Nanobody design against a PemK/MazF family toxin

The target is a type II toxin-antitoxin system PemK/MazF family toxin from a Planctomycetota bacterium.

Target sequence: MYRRGDVVLVNYPFVTEAGVQQKLRPALVISDPNAPRRFPDDVMLAAITSQHVDHIMPNEVMVRAAAPDFPSTGLKVTSLVRLDFLMTVPSFLIRKAIGRLSPRQMTGVDECSKRSMGLK

Starting nanobody, numbered sequentially along the chain: QVQLVESGGGLVRTGGSLRLSCAASGSTDDIANMKWYRQAPGLQREWIATIFNVVPNQYASSVEGRFTGSRENEETVYLYLNNLEPEDTAVYYCEVWDWAEEKTYWGQGTQVTVSS

Co-folded model of the target and the binder:
């Protein structure tokens, strides 16, 4: 069971000229396992990337490698959580949890998610 | 840094078989999803197989049913080439993805030559 705030490795599918390909990528679990869902094994994720960390956008949250709460994330480098890049996957695509964001980091995610989705 | 070494190529007659190996070394803690490509003379490099940890492997239609991949461990995969045809003549490359760096690493390749 994956909890909101878990950092996971997921086999994310993407489309190329050669067809559908998959890469193992970090992602943030944004779904609450206790919330009602049509398919209990589905997990909602926000993409995590180490690209473009020097040009952060308003709908992104930086997870800084120098921060005291970074080691618990399982990430290896300063990364961006992209709240404009959300996906729902079945749990079998998730290889494992590698860590968690701290409550402080998740506060930023909550605020960014509201803006991304147009919520108040 | 990750280094990849392919091996097992060679000269084989039509209908023959080979086993290719790809071994990763160096900073391998974060590598995943090892892939096989090939490049025939004068053609673009072609994806042929992806070797996964937890789901079935994927294959290009041109080799499905004839080629089979397997994983020995996190750093070493094989590609079994069966019922080889002259059209399978190519340099075979392995490629690995490092999820932490978001970086792709390639091997130098191993030559497969299929004679009639």
């Amino acid at each position: 069971m994956y909890r909101r705030g878990d950092v996971v490795l997921v086999n994310y599918p993407f489309v190329t000229e050669a067809g559908v390909q998959q890469k193992l990528r970090p992602a943030l679990v944004i779904s609450d396992p206790n919330a009602p869902r049509r398919f209990p094994d589905d997990v909602m994720l926000a993409a995590i990337t180490s690209q473009h960390v020097d040009h952060i956008m308003p709908n992104e949250v930086m997870v800084r490698a120098a921060a005291p709460d970074f080691p618990s994330t399982g990430l290896k480098v300063t990364s961006l959580v992209r709240l404009d890049f959300l996906m729902t996957v079945p749990s079998f695509l998730i290889r494992k949890a590698i860590g968690r964001l701290s409550p402080r980091q998740m506060t930023g995610v909550d605020e960014c998610s509201k803006r991304s989705m147009g919520l108040k | 840094q990750v280094q990849l070494v392919e091996s097992g190529g060679g000269l084989v007659r039509t209908g023959g078989s080979l086993r290719l190996s790809c071994a990763a070394s160096g900073s391998t803690d974060d590598i995943a999803n090892m892939k096989w490509y090939r490049q025939a003379p004068g053609l673009q490099r072609e994806w042929i197989a992806t070797i996964f940890n937890v789901v079935p492997n994927q294959y290009a239609s041109s080799v499905e049913g004839r080629f089979t991949g397997s994983r020995e461990n996190e750093e070493t995969v094989y590609l079994y080439l069966n019922n080889l045809e002259p059209e399978d003549t190519a340099v075979y490359y392995c490629e690995v993805w490092d999820w932490a760096e978001e970086k792709t690493y390639w091997g130098q390749g191993t030559q497969v030559t299929v004679s009639s």

Every structure and binding effect described here is inferred by computation, not measured.

1. Q: With the starting nanobody as the baseline, how do the replacements M34F in CDR1 and W97D in CDR3 fare? A: The design underperforms in silico. W97 originally rests against target K23 and hydrogen-bonds to the backbone of target L24, while M34 makes no lasting contact. Losing the tryptophan may matter, but the variant has no reliable pose and the replacements cannot be separated.

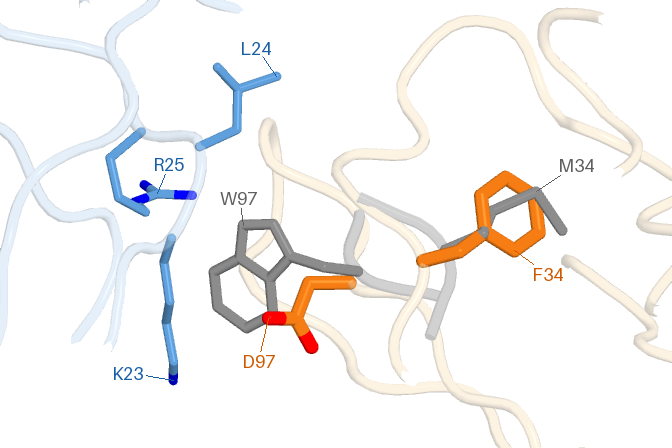
W97D and M34F near target K23, L24 and R25, with old side chains gray, new ones orange and target residues blue. The close-ups each come from a single predicted structure, whose polar contacts are dashed; the text goes by what most predictions agree on, which may be fewer bonds.

2. Q: What follows from N33D, V54D, A100K and E102M, spread across the CDRs? A: The calculation strongly disfavors them and cannot place the binder with confidence. Methionine cannot keep the salt bridge from E102 to target R25, and lysine puts a positive charge where A100 meets target K76. Either could contribute.

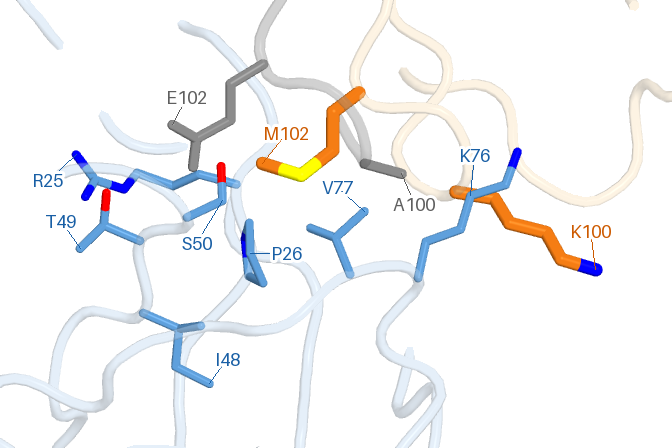
E102M and A100K with target R25, T49, S50 and K76.

3. Q: What does K35R in CDR1 do? A: It is predicted to be deleterious. K35 only grazes target Q21, so its contacts do not explain the result. Arginine keeps the charge but may be too bulky; its pose is uncertain.

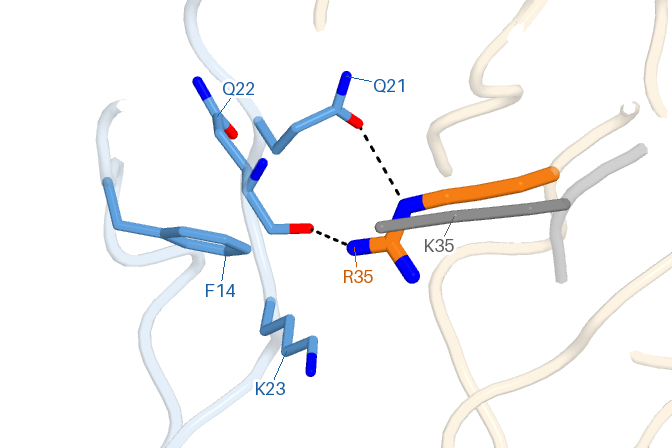
K35R with target F14, Q21, Q22 and K23.

4. Q: How do D30E and K35H, both in CDR1, compare with the baseline? A: They underperform badly in silico, yielding no dependable pose. The longer glutamate may misalign the salt bridge from D30 to target K76, while histidine shortens side chain 35 and largely removes its charge.

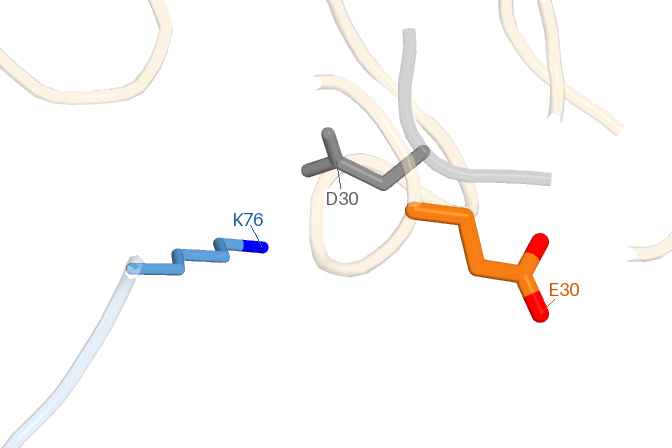
D30E beside target K76.

5. Q: What about D30N and A32L in CDR1 with F52L and V55A in CDR2? A: This design is heavily disfavored by the calculation. It removes the charge that pairs with target K76 and the ring that lies against target Q22, and enlarges the side chain facing target L24. With the binding geometry unresolved, no single cause stands out.

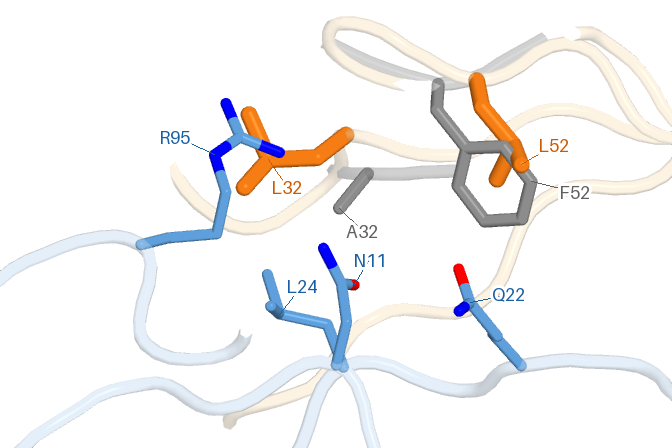
A32L and F52L with target N11, Q22, L24 and R95.

6. Q: How does T50R in CDR2 fare with E102D in CDR3? A: The pair is predicted to be highly deleterious, and its placement is unreliable. E102 pairs with target R25 and hydrogen-bonds to target T49, Q51 and the S50 backbone, a network that aspartate may be too short to reach. Arginine could also crowd target Q21, which T50 just brushes.

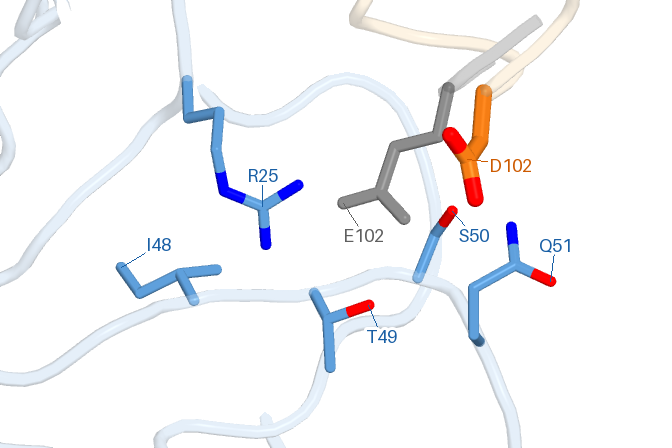
E102D laid onto the baseline pose, with target R25, T49, S50 and Q51.

7. Q: What is the effect of N53D and V55R in CDR2 with W97Q and E102I in CDR3? A: The design falls far short of the baseline in silico, with no convincing pose. Isoleucine cannot reproduce the polar bonds of E102, and glutamine lacks the broad ring that W97 lays against target K23. Both are plausible costs, inseparable from the CDR2 changes.

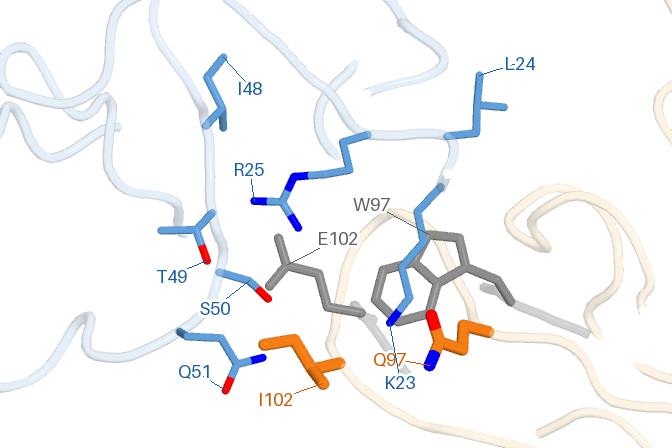
E102I and W97Q laid onto the baseline pose, with target K23, R25 and T49.

8. Q: What comes of A32I and N33D in CDR1 with E101L and T104D in CDR3? A: The calculation strongly favors this design, which becomes the baseline. Position 33 trades hydrogen bonds to target N11 and the Q22 backbone for a salt bridge with target R95, and previously idle position 104 pairs with target K23. I32 keeps the packing against target L24, and L101 makes a backbone hydrogen bond to target Q51. The pose shifts: binder K35 and Y37 engage target Q22 and A18 respectively, while binder F52 leaves Q22. Better charge matching probably helps, though this design isolates no replacement.

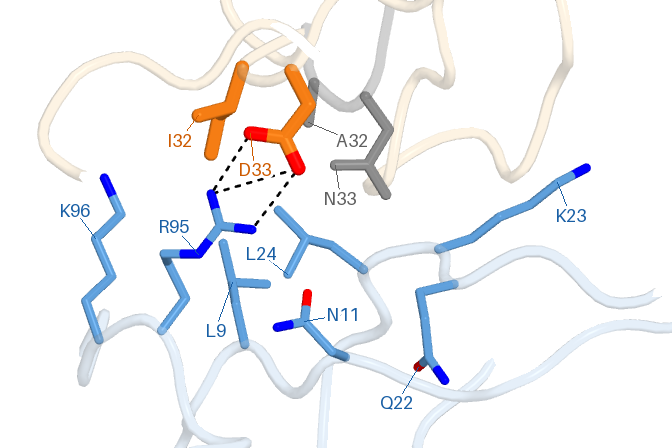
N33D and A32I with target N11, Q22, L24 and R95.

9. Q: How does A100Y in CDR3 perform? A: It underperforms by a wide margin in silico. Tyrosine retains alanine's backbone hydrogen bond to target S50 and its packing against target K76, but neighboring binder W99 loses contact with K76. The ring may disturb a closely fitted loop.

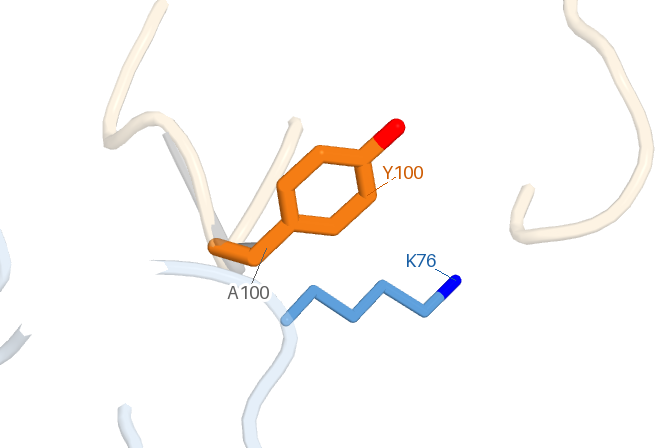
A100Y beside target K76.

10. Q: What happens with D33L in CDR1, F52I in CDR2, and E95G and A100V in CDR3? A: Together they are predicted to be very deleterious, and no trustworthy pose emerges. Leucine cannot form the salt bridge from D33 to target R95. Valine may also crowd target K76, and glycine may loosen CDR3.

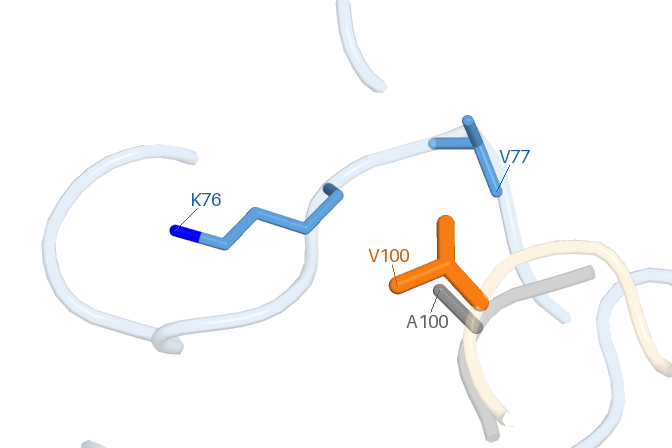
A100V with target K76 and V77.

11. Q: How do F52Y in CDR2 and E102V in CDR3 fare? A: They are strongly disfavored by the calculation, leaving the pose in doubt. F52 only skims target R95, whereas E102 hydrogen-bonds to target T49 and the S50 backbone. Valine's side chain cannot do so, making it the likelier, though unproven, cause.

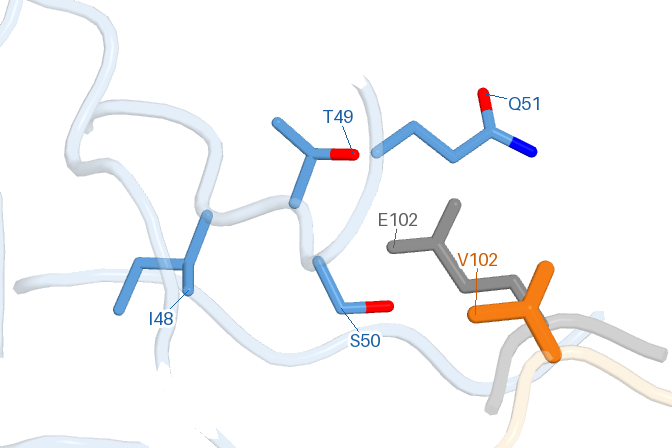
E102V with target I48, T49, S50 and Q51.

12. Q: What about I32D and D33V in CDR1 with A100I and D104E in CDR3? A: The design greatly underperforms in silico and cannot be placed reliably. It puts a charge at the position facing hydrophobic target L24 and removes the acid paired with target R95. Larger side chains facing target K76 and K23 may add strain.

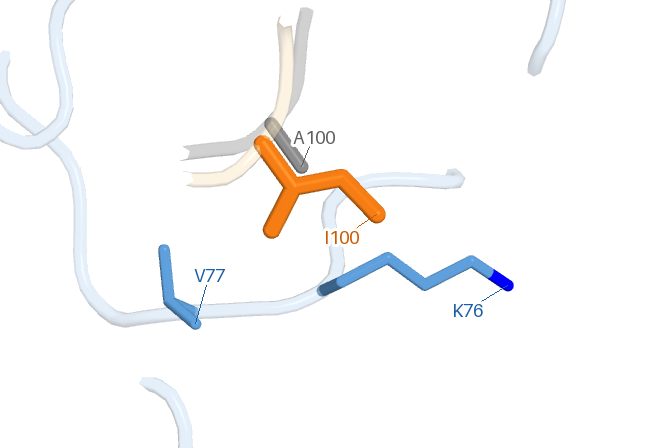
A100I with target K76 and V77.

13. Q: What results from V55L in CDR2 with W97D in CDR3? A: The pair outperforms the baseline in silico and is carried forward. L55 reaches target R95, where valine makes no steady contact. D97 gives up tryptophan's contacts with target L24, stays against target K23 and forms a salt bridge with target R25, as binder E102 now does too. W97D also appears in the disfavored first design, so its effect may depend on the surrounding sequence, or its companion replacement may decide each outcome.

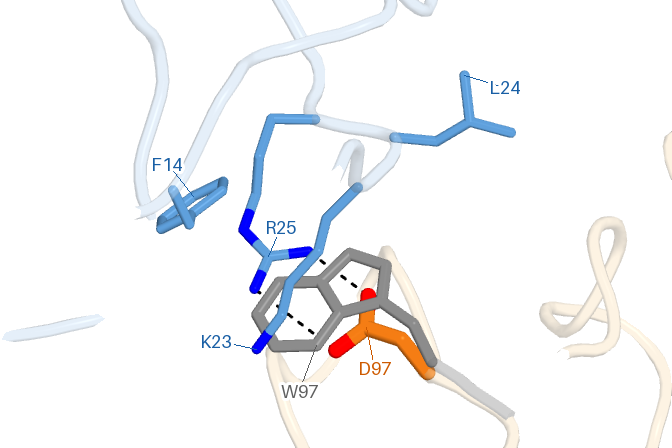
W97D with target F14, K23, L24 and R25.

14. Q: What does D29S in CDR1 change? A: It is predicted to be roughly neutral, and the baseline keeps D29. Aspartate has no stable target partner and serine merely brushes target K76, suggesting a peripheral position.

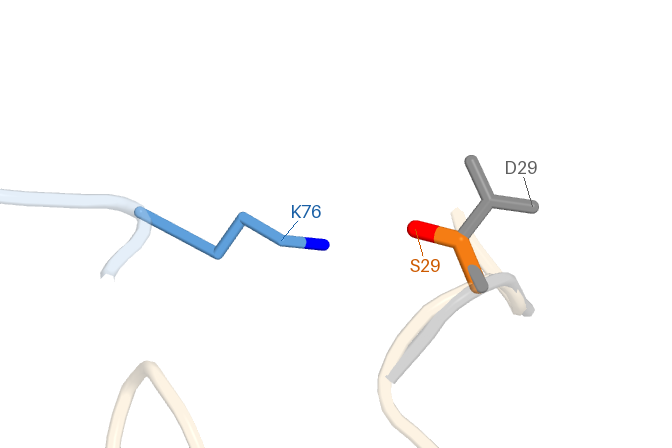
D29S near target K76.

15. Q: How do K35Y in CDR1 and F52D in CDR2 perform? A: The calculation disfavors them sharply. D52 replaces packing against target R95 with a salt bridge, but Y35 loses lysine's hydrogen bonds to target Q21 and the Q22 backbone. Binder Y37 moves from target A18 to Q21, while binder W47 loses Q21 and binder N53 loses its bond to R95. The losses apparently outweigh the new charge pair.

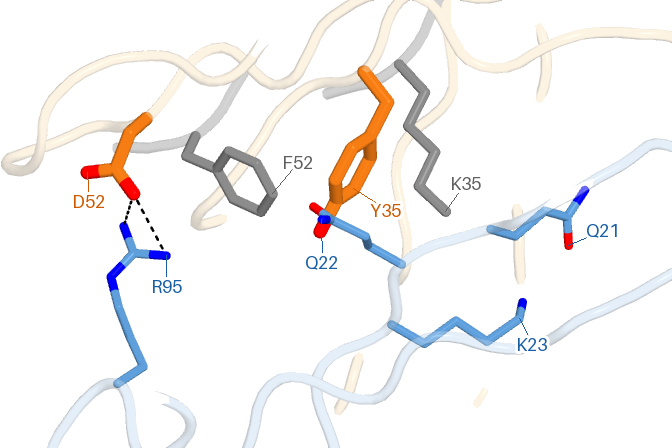
K35Y and F52D with target Q21, Q22, K23 and R95.

16. Q: What is the effect of I32A in CDR1? A: This reversion is predicted to be highly deleterious. Alanine still touches target L24, but binder D30, Y37 and F52 lose their packing against target K76, A18 and R95 respectively, and F52 returns to target Q22. Isoleucine's bulk seems to hold the wider interface in register.

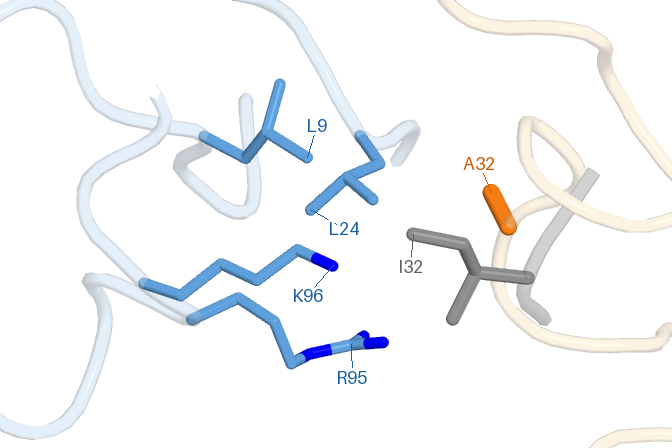
I32A with target L9, L24, R95 and K96.

17. Q: How does N53D in CDR2 fare? A: It is favored by the calculation and joins the baseline. A hydrogen bond to target R95 becomes a salt bridge, plausibly adding attraction without adding bulk. Design 7 also contains N53D, but on another baseline and among replacements that could mask a benefit.

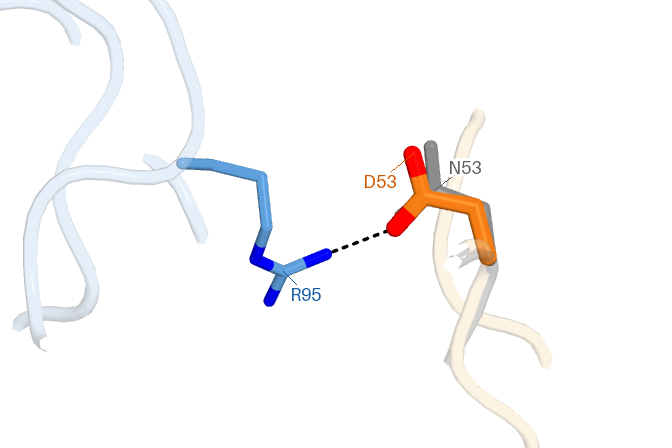
N53D beside target R95.

The best design is design 17, which far outperforms the starting nanobody in silico and carries A32I, N33D, N53D, V55L, W97D, E101L and T104D.

Final sequence: QVQLVESGGGLVRTGGSLRLSCAASGSTDDIIDMKWYRQAPGLQREWIATIFDVLPNQYASSVEGRFTGSRENEETVYLYLNNLEPEDTAVYYCEVDDWALEKDYWGQGTQVTVSS

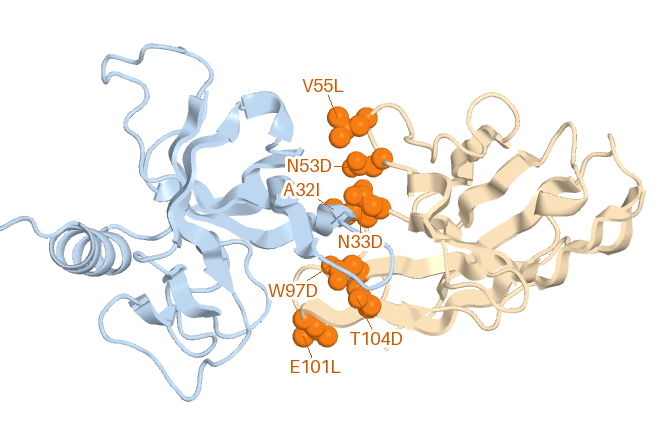
The final complex, with the target pale blue, the binder pale orange and side chains that differ from the start as orange spheres.

The predictions favor a binder that meets this target's basic residues with well-placed acids: D30 for target K76, D33 and D53 for target R95, D97 and E102 for target R25, and D104 for target K23. Binder E102 also hydrogen-bonds to target T49 and S50, and binder K35 to target Q21 and Q22.

They also favor hydrophobic support: I32 against target L24, W99 across target L9, L24, P26, K76 and I98, F52 and L55 along target R95, and framework Y37 and W47 against target A18 and Q21. A small A100 appears to suit the spot beside target K76, where it and L101 make backbone hydrogen bonds to target S50 and Q51.

Single replacements argue against shrinking binder I32 to alanine, enlarging A100 to tyrosine or exchanging K35 for arginine. Every design that replaces E102 or removes D33 is also disfavored, although those changes always come with others.